# Design review: a minibinder for an ISAs1 family transposase

The target was an ISAs1 family transposase from Escherichia coli.

Target sequence: MELKKLMEHISIIPDYRQPWKVEHKLSDILLLTICAVISGAEGWEDIENFGETHLDFLKQYGDFENGIPVHDTIARVVSCISPAKFHECFINWMRDCHS

Starting binder: QSLSDFEFFRRSFRPFFDLLIEIFKHMRSKGEKLSESEKKRRVIRLARRVASALKAGGIEITEEELEEIADDALDELREILQ

All structures and outcomes here were computed, and none was checked by experiment.

## Contacts around the target's W93 and V37

The first step modeled P15N with R49A, and the pair appeared to impair binding severely relative to the starting design. Binder P15 had rested against the target's W93, M94 and C97, while binder R49 had hydrogen-bonded to the target backbone at V37 and A41. The variant could not be placed reliably. A polar side chain on a nonpolar patch and the loss of those hydrogen bonds were both plausible causes.

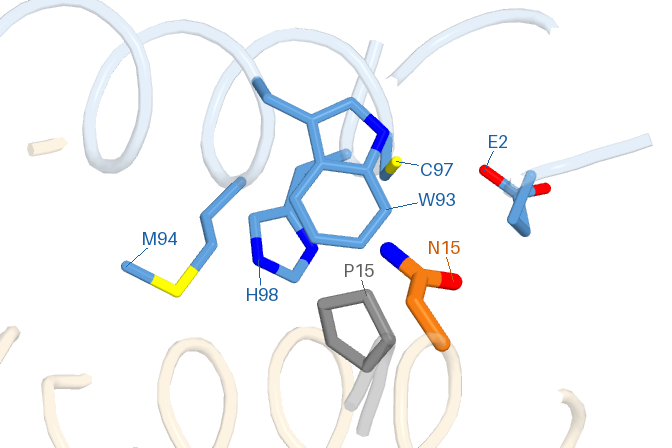
P15N beside target W93, M94 and C97, with the old side chain gray, the new one orange and target residues blue. Dashes in these pictures mark polar contacts in a single prediction; the description keeps to bonds found in a majority of the models.

The next mutant carried P15L, E22M and A53L; predicted binding was enhanced. Binder L15 kept the proline's partners and added target H98. Binder M22 reached beyond target M1 to F57 and Y61. Where alanine had only grazed target H87, L53 made a backbone hydrogen bond to it and met target F90 and M94. Broader nonpolar contact probably helped, though no single replacement could be credited. This became the working design.

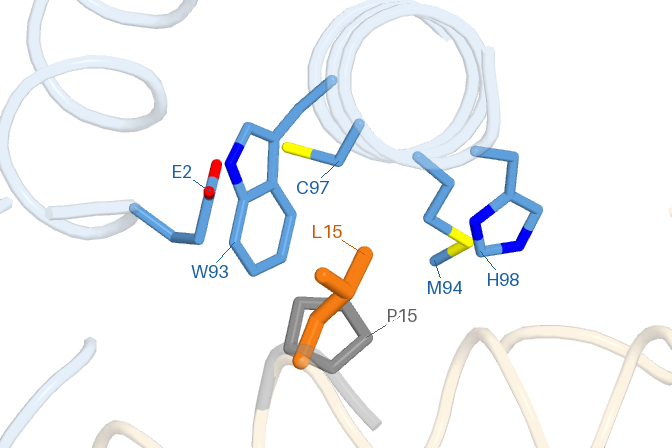
P15L among target W93, M94, C97 and H98.

## The target's F57 patch and G40 loop

Frankly, the I23L, R45K and R49L mutant looked like a large step backward in the prediction. Binder I23 had touched target C35, F50 and F57, whereas the differently branched leucine reached only F57. Binder L49 could not reproduce the arginine's hydrogen bonds to the target backbone. Binder K45 kept the hydrogen bond to target G40 and the salt bridge to E42, making it the least likely culprit.

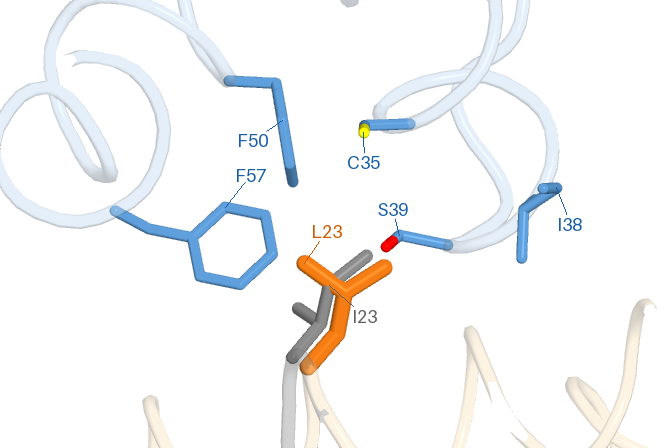
I23L with target C35, F50 and F57.

Computed against the working design, R11T with M22V came out negative for binding. Binder T11 gained a hydrogen bond to target H98, but V22 retained only target F57, giving up M1 and Y61. Valine may have been too short to span the surface that methionine covered.

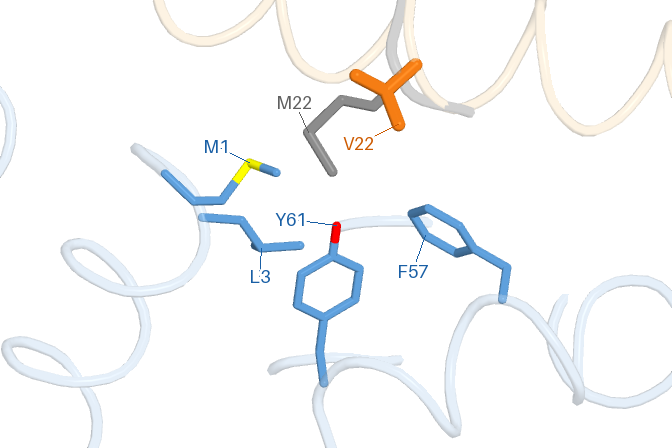
M22V near target M1, F57 and Y61.

The binder carrying I23N and R42K was predicted to fall far short of the working design, and no dependable bound arrangement emerged. Binder I23 had sat among target C35, F50 and F57, and binder R42 had hydrogen-bonded to the backbone of target S39. Burying an amide among nonpolar groups is costly, which suggested asparagine as a cause without clearing the lysine.

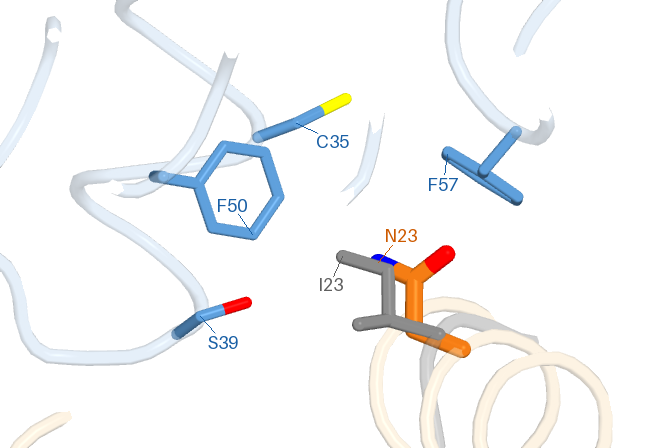
I23N, overlaid on the earlier design's pose, with target C35, F50 and F57.

With R41H, R45M and L46F in place, the modeled binder appeared to underperform the working design badly. Binder position 41 had no lasting target contact either way, and F46 met target I38 as leucine had. The clearest change was at binder position 45, where uncharged methionine lost both the hydrogen bond to target G40 and the salt bridge to E42. That loss probably mattered, although the bulkier phenylalanine might also have fitted poorly.

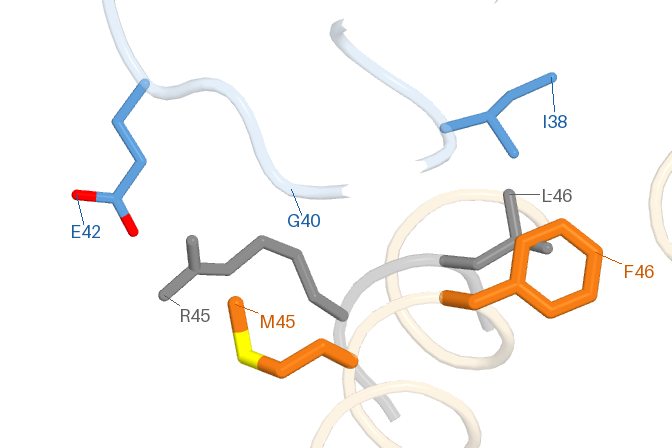
R45M and L46F beside target I38, G40 and E42.

The next step modeled M22W, R42L and R45T, which appeared to weaken binding greatly. Binder W22 kept methionine's partners, target M1, F57 and Y61. Binder L42 still touched target S39 but no longer hydrogen-bonded to it, and T45 had no steady hold on the target. This again suggested that the target's S39 to E42 stretch favored long hydrogen-bond donors with a positive charge.

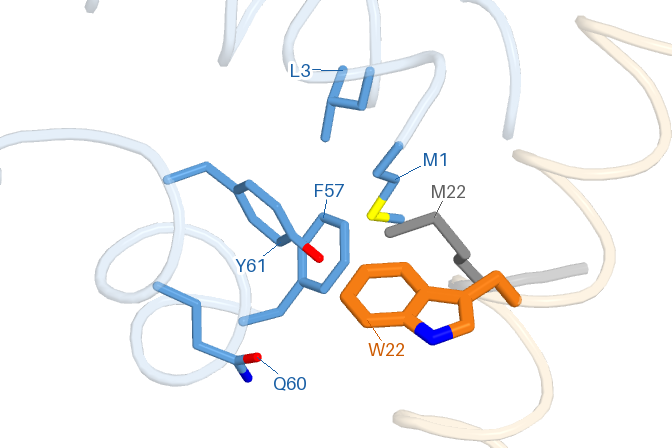
M22W with target M1, F57 and Y61.

## The target helix bearing F90 and M94

In the F16L, R42Q and G57L mutant, predicted binding was diminished. Binder F16 had bridged target I38, F90, W93 and M94, but the smaller leucine reached only F90 and W93. Binder Q42 lost the hydrogen bond to target S39. A new contact between binder L57 and target I91 apparently did not make up for these losses.

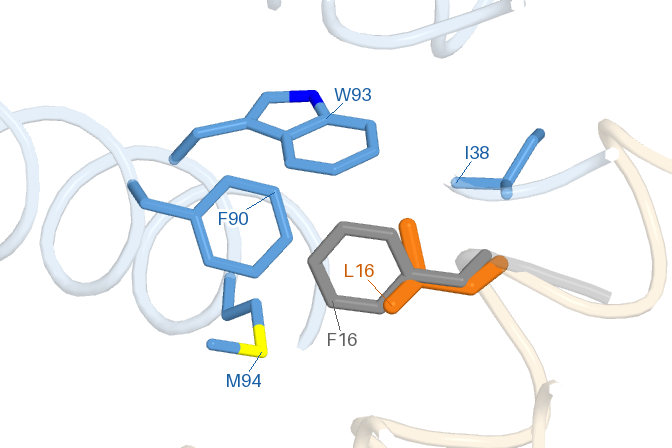
F16L among target I38, F90, W93 and M94.

The S12L and R45K mutant looked like a large improvement in the prediction. Binder S12 had touched target M94 and hydrogen-bonded to H98; leucine instead settled against target F90, W93 and M94. Nearby, binder F8 exchanged target H98 for I91 and M94. Binder K45 preserved the hydrogen bond to target G40 and the salt bridge to E42. Better filling of the nonpolar surface by L12 was the likelier explanation, though it was never tried alone. Both replacements entered the working design.

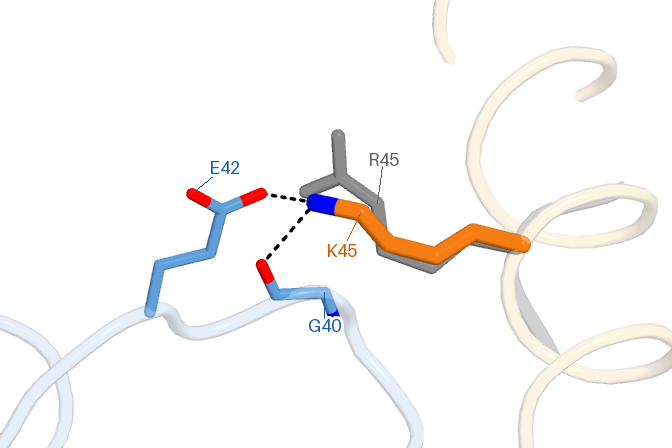
R45K facing target G40 and E42.

## The edges near target D56 and I91

Computed against this new working design, F24R with H26Y was strongly negative for binding. Binder Y26 kept histidine's contacts with target D56 and F57. Binder F24 had made no steady target contact, and arginine there only brushed target H54. Elsewhere, binder L15, L20 and I23 lost target E2, S39 and F50, respectively. F24 may have supported the binder's own fold, but the contacts did not establish this.

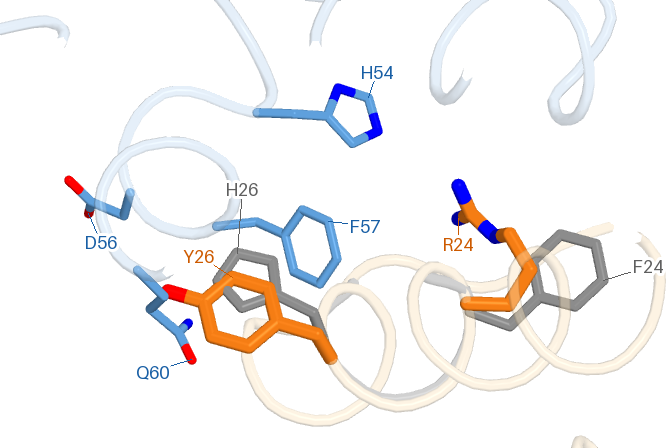
H26Y and F24R near target H54, D56 and F57.

The binder carrying F8M and H26Y roughly matched the working design in predicted binding and was not adopted. Binder M8 kept target I91 but lost M94, while Y26 added target H54 to D56 and F57. Tyrosine thus seemed tolerable, which pointed toward F24R as the trouble in the preceding step.

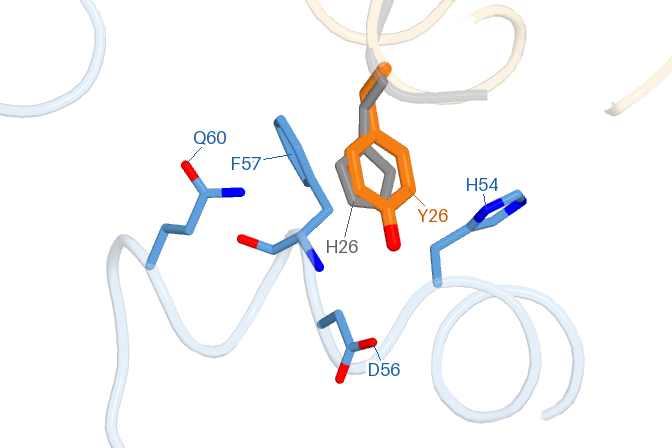
H26Y with target H54, D56 and F57.

With F8M and E67D in place, the modeled binder appeared about level with the working design, which was retained. Binder M8 again touched target I91 without M94, and position 67, on the binder's third helix, made no lasting target contact with either side chain. An aromatic ring at binder position 8 seemed dispensable.

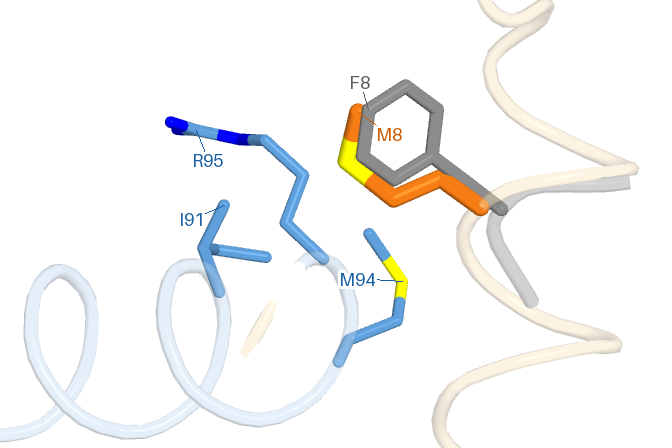
F8M beside target I91, M94 and R95.

## Around the target's I38 and the adjoining loop

Modeled together, F16I, H26Y and G57H appeared to impair binding sharply. Binder I16 kept target I38 and W93 but lost F90. Binder Y26 touched target H54 and F57 but not D56, and binder H57 lay against target H87, which glycine had scarcely reached. Since tyrosine had been tolerated before, suspicion fell on the other replacements. Both steps that removed binder F16 also enlarged G57, so those effects could not be separated.

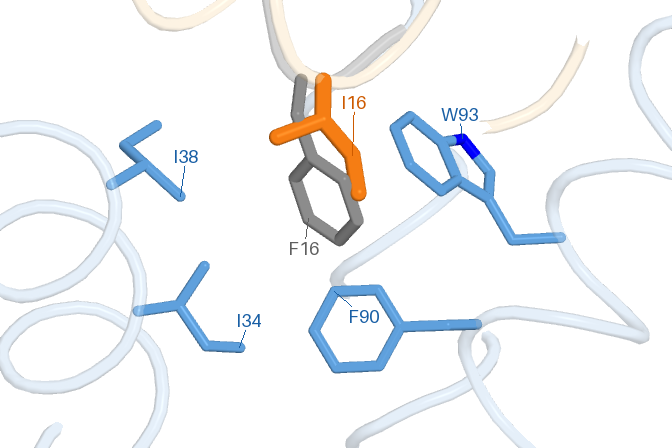
F16I among target I34, I38, F90 and W93.

The following mutant combined K45Y and R49K; predicted binding was reduced. Binder Y45 still leaned on target G40, but without the hydrogen bond or the salt bridge to target E42. Binder K49 only grazed target V37, losing the bonds to the V37 and A41 backbone. Positive charge alone seemed insufficient at position 49, perhaps because arginine's broad guanidinium group could reach neighboring carbonyls at once.

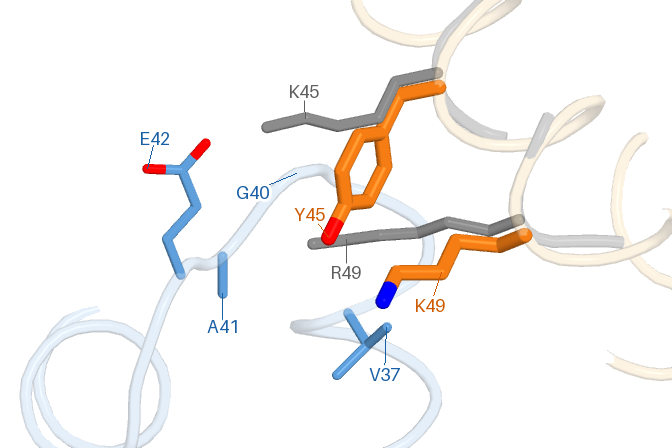
K45Y and R49K with target V37, G40, A41 and E42.

## The surfaces around target M94 and F50

The R11W and K45N mutant looked like a major setback in the prediction, yielding no trustworthy placement on the target. Binder R11 had lain along target M94 and H98, and K45 had held target G40 and E42. Short, neutral asparagine could not have kept the salt bridge, and tryptophan may have been too bulky, but neither explanation could be confirmed.

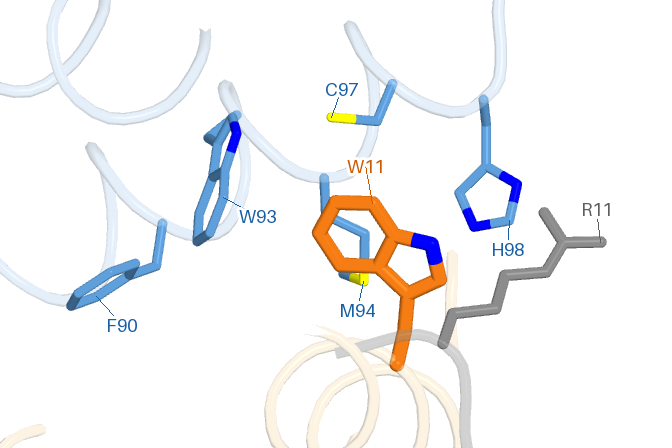
R11W near target M94, C97 and H98.

Computed against the working design, R11M, L12F and L53M together were negative for binding. Binder M11 kept target H98 but lost M94, F12 traded target W93 for I91, and M53 kept target F90 but lost H87. All the new side chains were nonpolar, so shape probably mattered here as well as hydrophobicity.

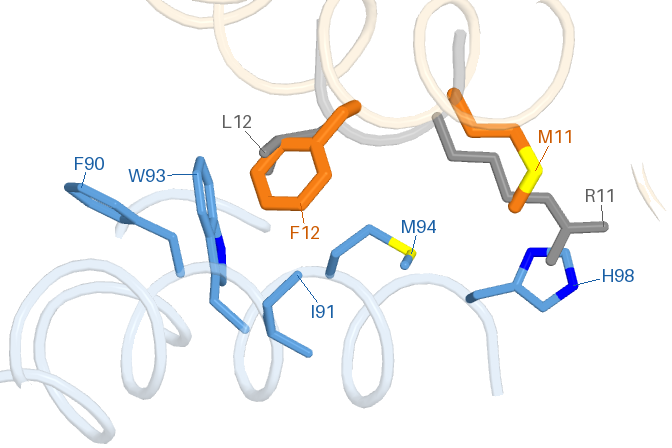
L12F and R11M with target F90, I91, W93, M94 and H98.

The binder carrying I23E and L54A was predicted to underperform the working design by a wide margin, and its position on the target was left uncertain. Binder I23 had nestled among target C35, I38, F50 and F57, whereas L54 had only skimmed target H87 and I91. A carboxylate in that nonpolar pocket was the likelier problem, echoing the step with I23N, although L54A could have loosened the binder's fold.

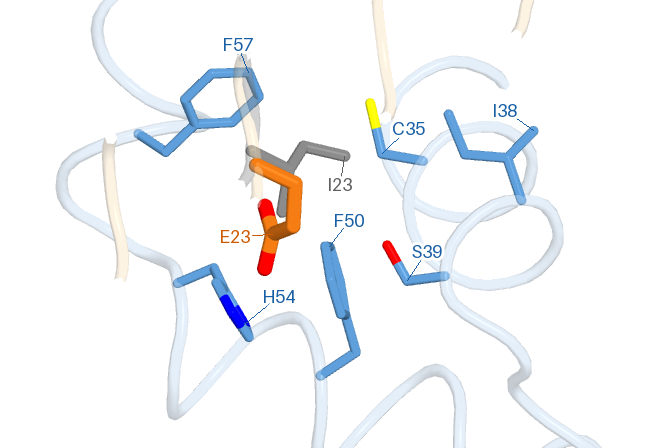
I23E, overlaid on the earlier design's pose, with target C35, I38, F50 and F57.

## The interface as a whole

The best design came from the ninth step and carried S12L, P15L, E22M, R45K and A53L. It was predicted to bind far better than the starting design, with a confidently modeled interface.

Final binder: QSLSDFEFFRRLFRLFFDLLIMIFKHMRSKGEKLSESEKKRRVIKLARRVASLLKAGGIEITEEELEEIADDALDELREILQ

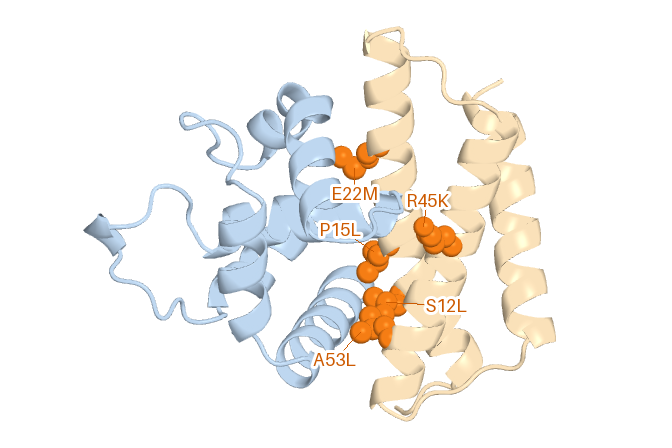
The whole final complex, with the target pale blue, the binder pale orange and side chains that differ from the start as orange spheres.

The predictions favored a continuous nonpolar face on the binder's first helix. Binder L12, L15 and F16 covered the target surface around F90, W93 and M94, joined by L53 from the second helix. Binder L19, L20 and I23 gathered around target I38, with I23 also reaching C35, F50 and F57, and the long M22 side chain extended to target Y61. On the second helix, the predictions favored long, positively charged donors: binder R42 for the backbone of target S39, lysine or arginine at 45 for target G40 and E42, and arginine at 49 for the backbone of target V37 and A41.

Methionine at binder position 8 and tyrosine at 26 appeared tolerable. Since every step combined replacements, the cautions remained inferences: the predictions disfavored polar or charged side chains at binder position 23, a short one at 22, smaller ones in place of F16, a charge in place of F24, and any replacement that gave up the hydrogen bonds or salt bridge along the target's V37 to E42 stretch.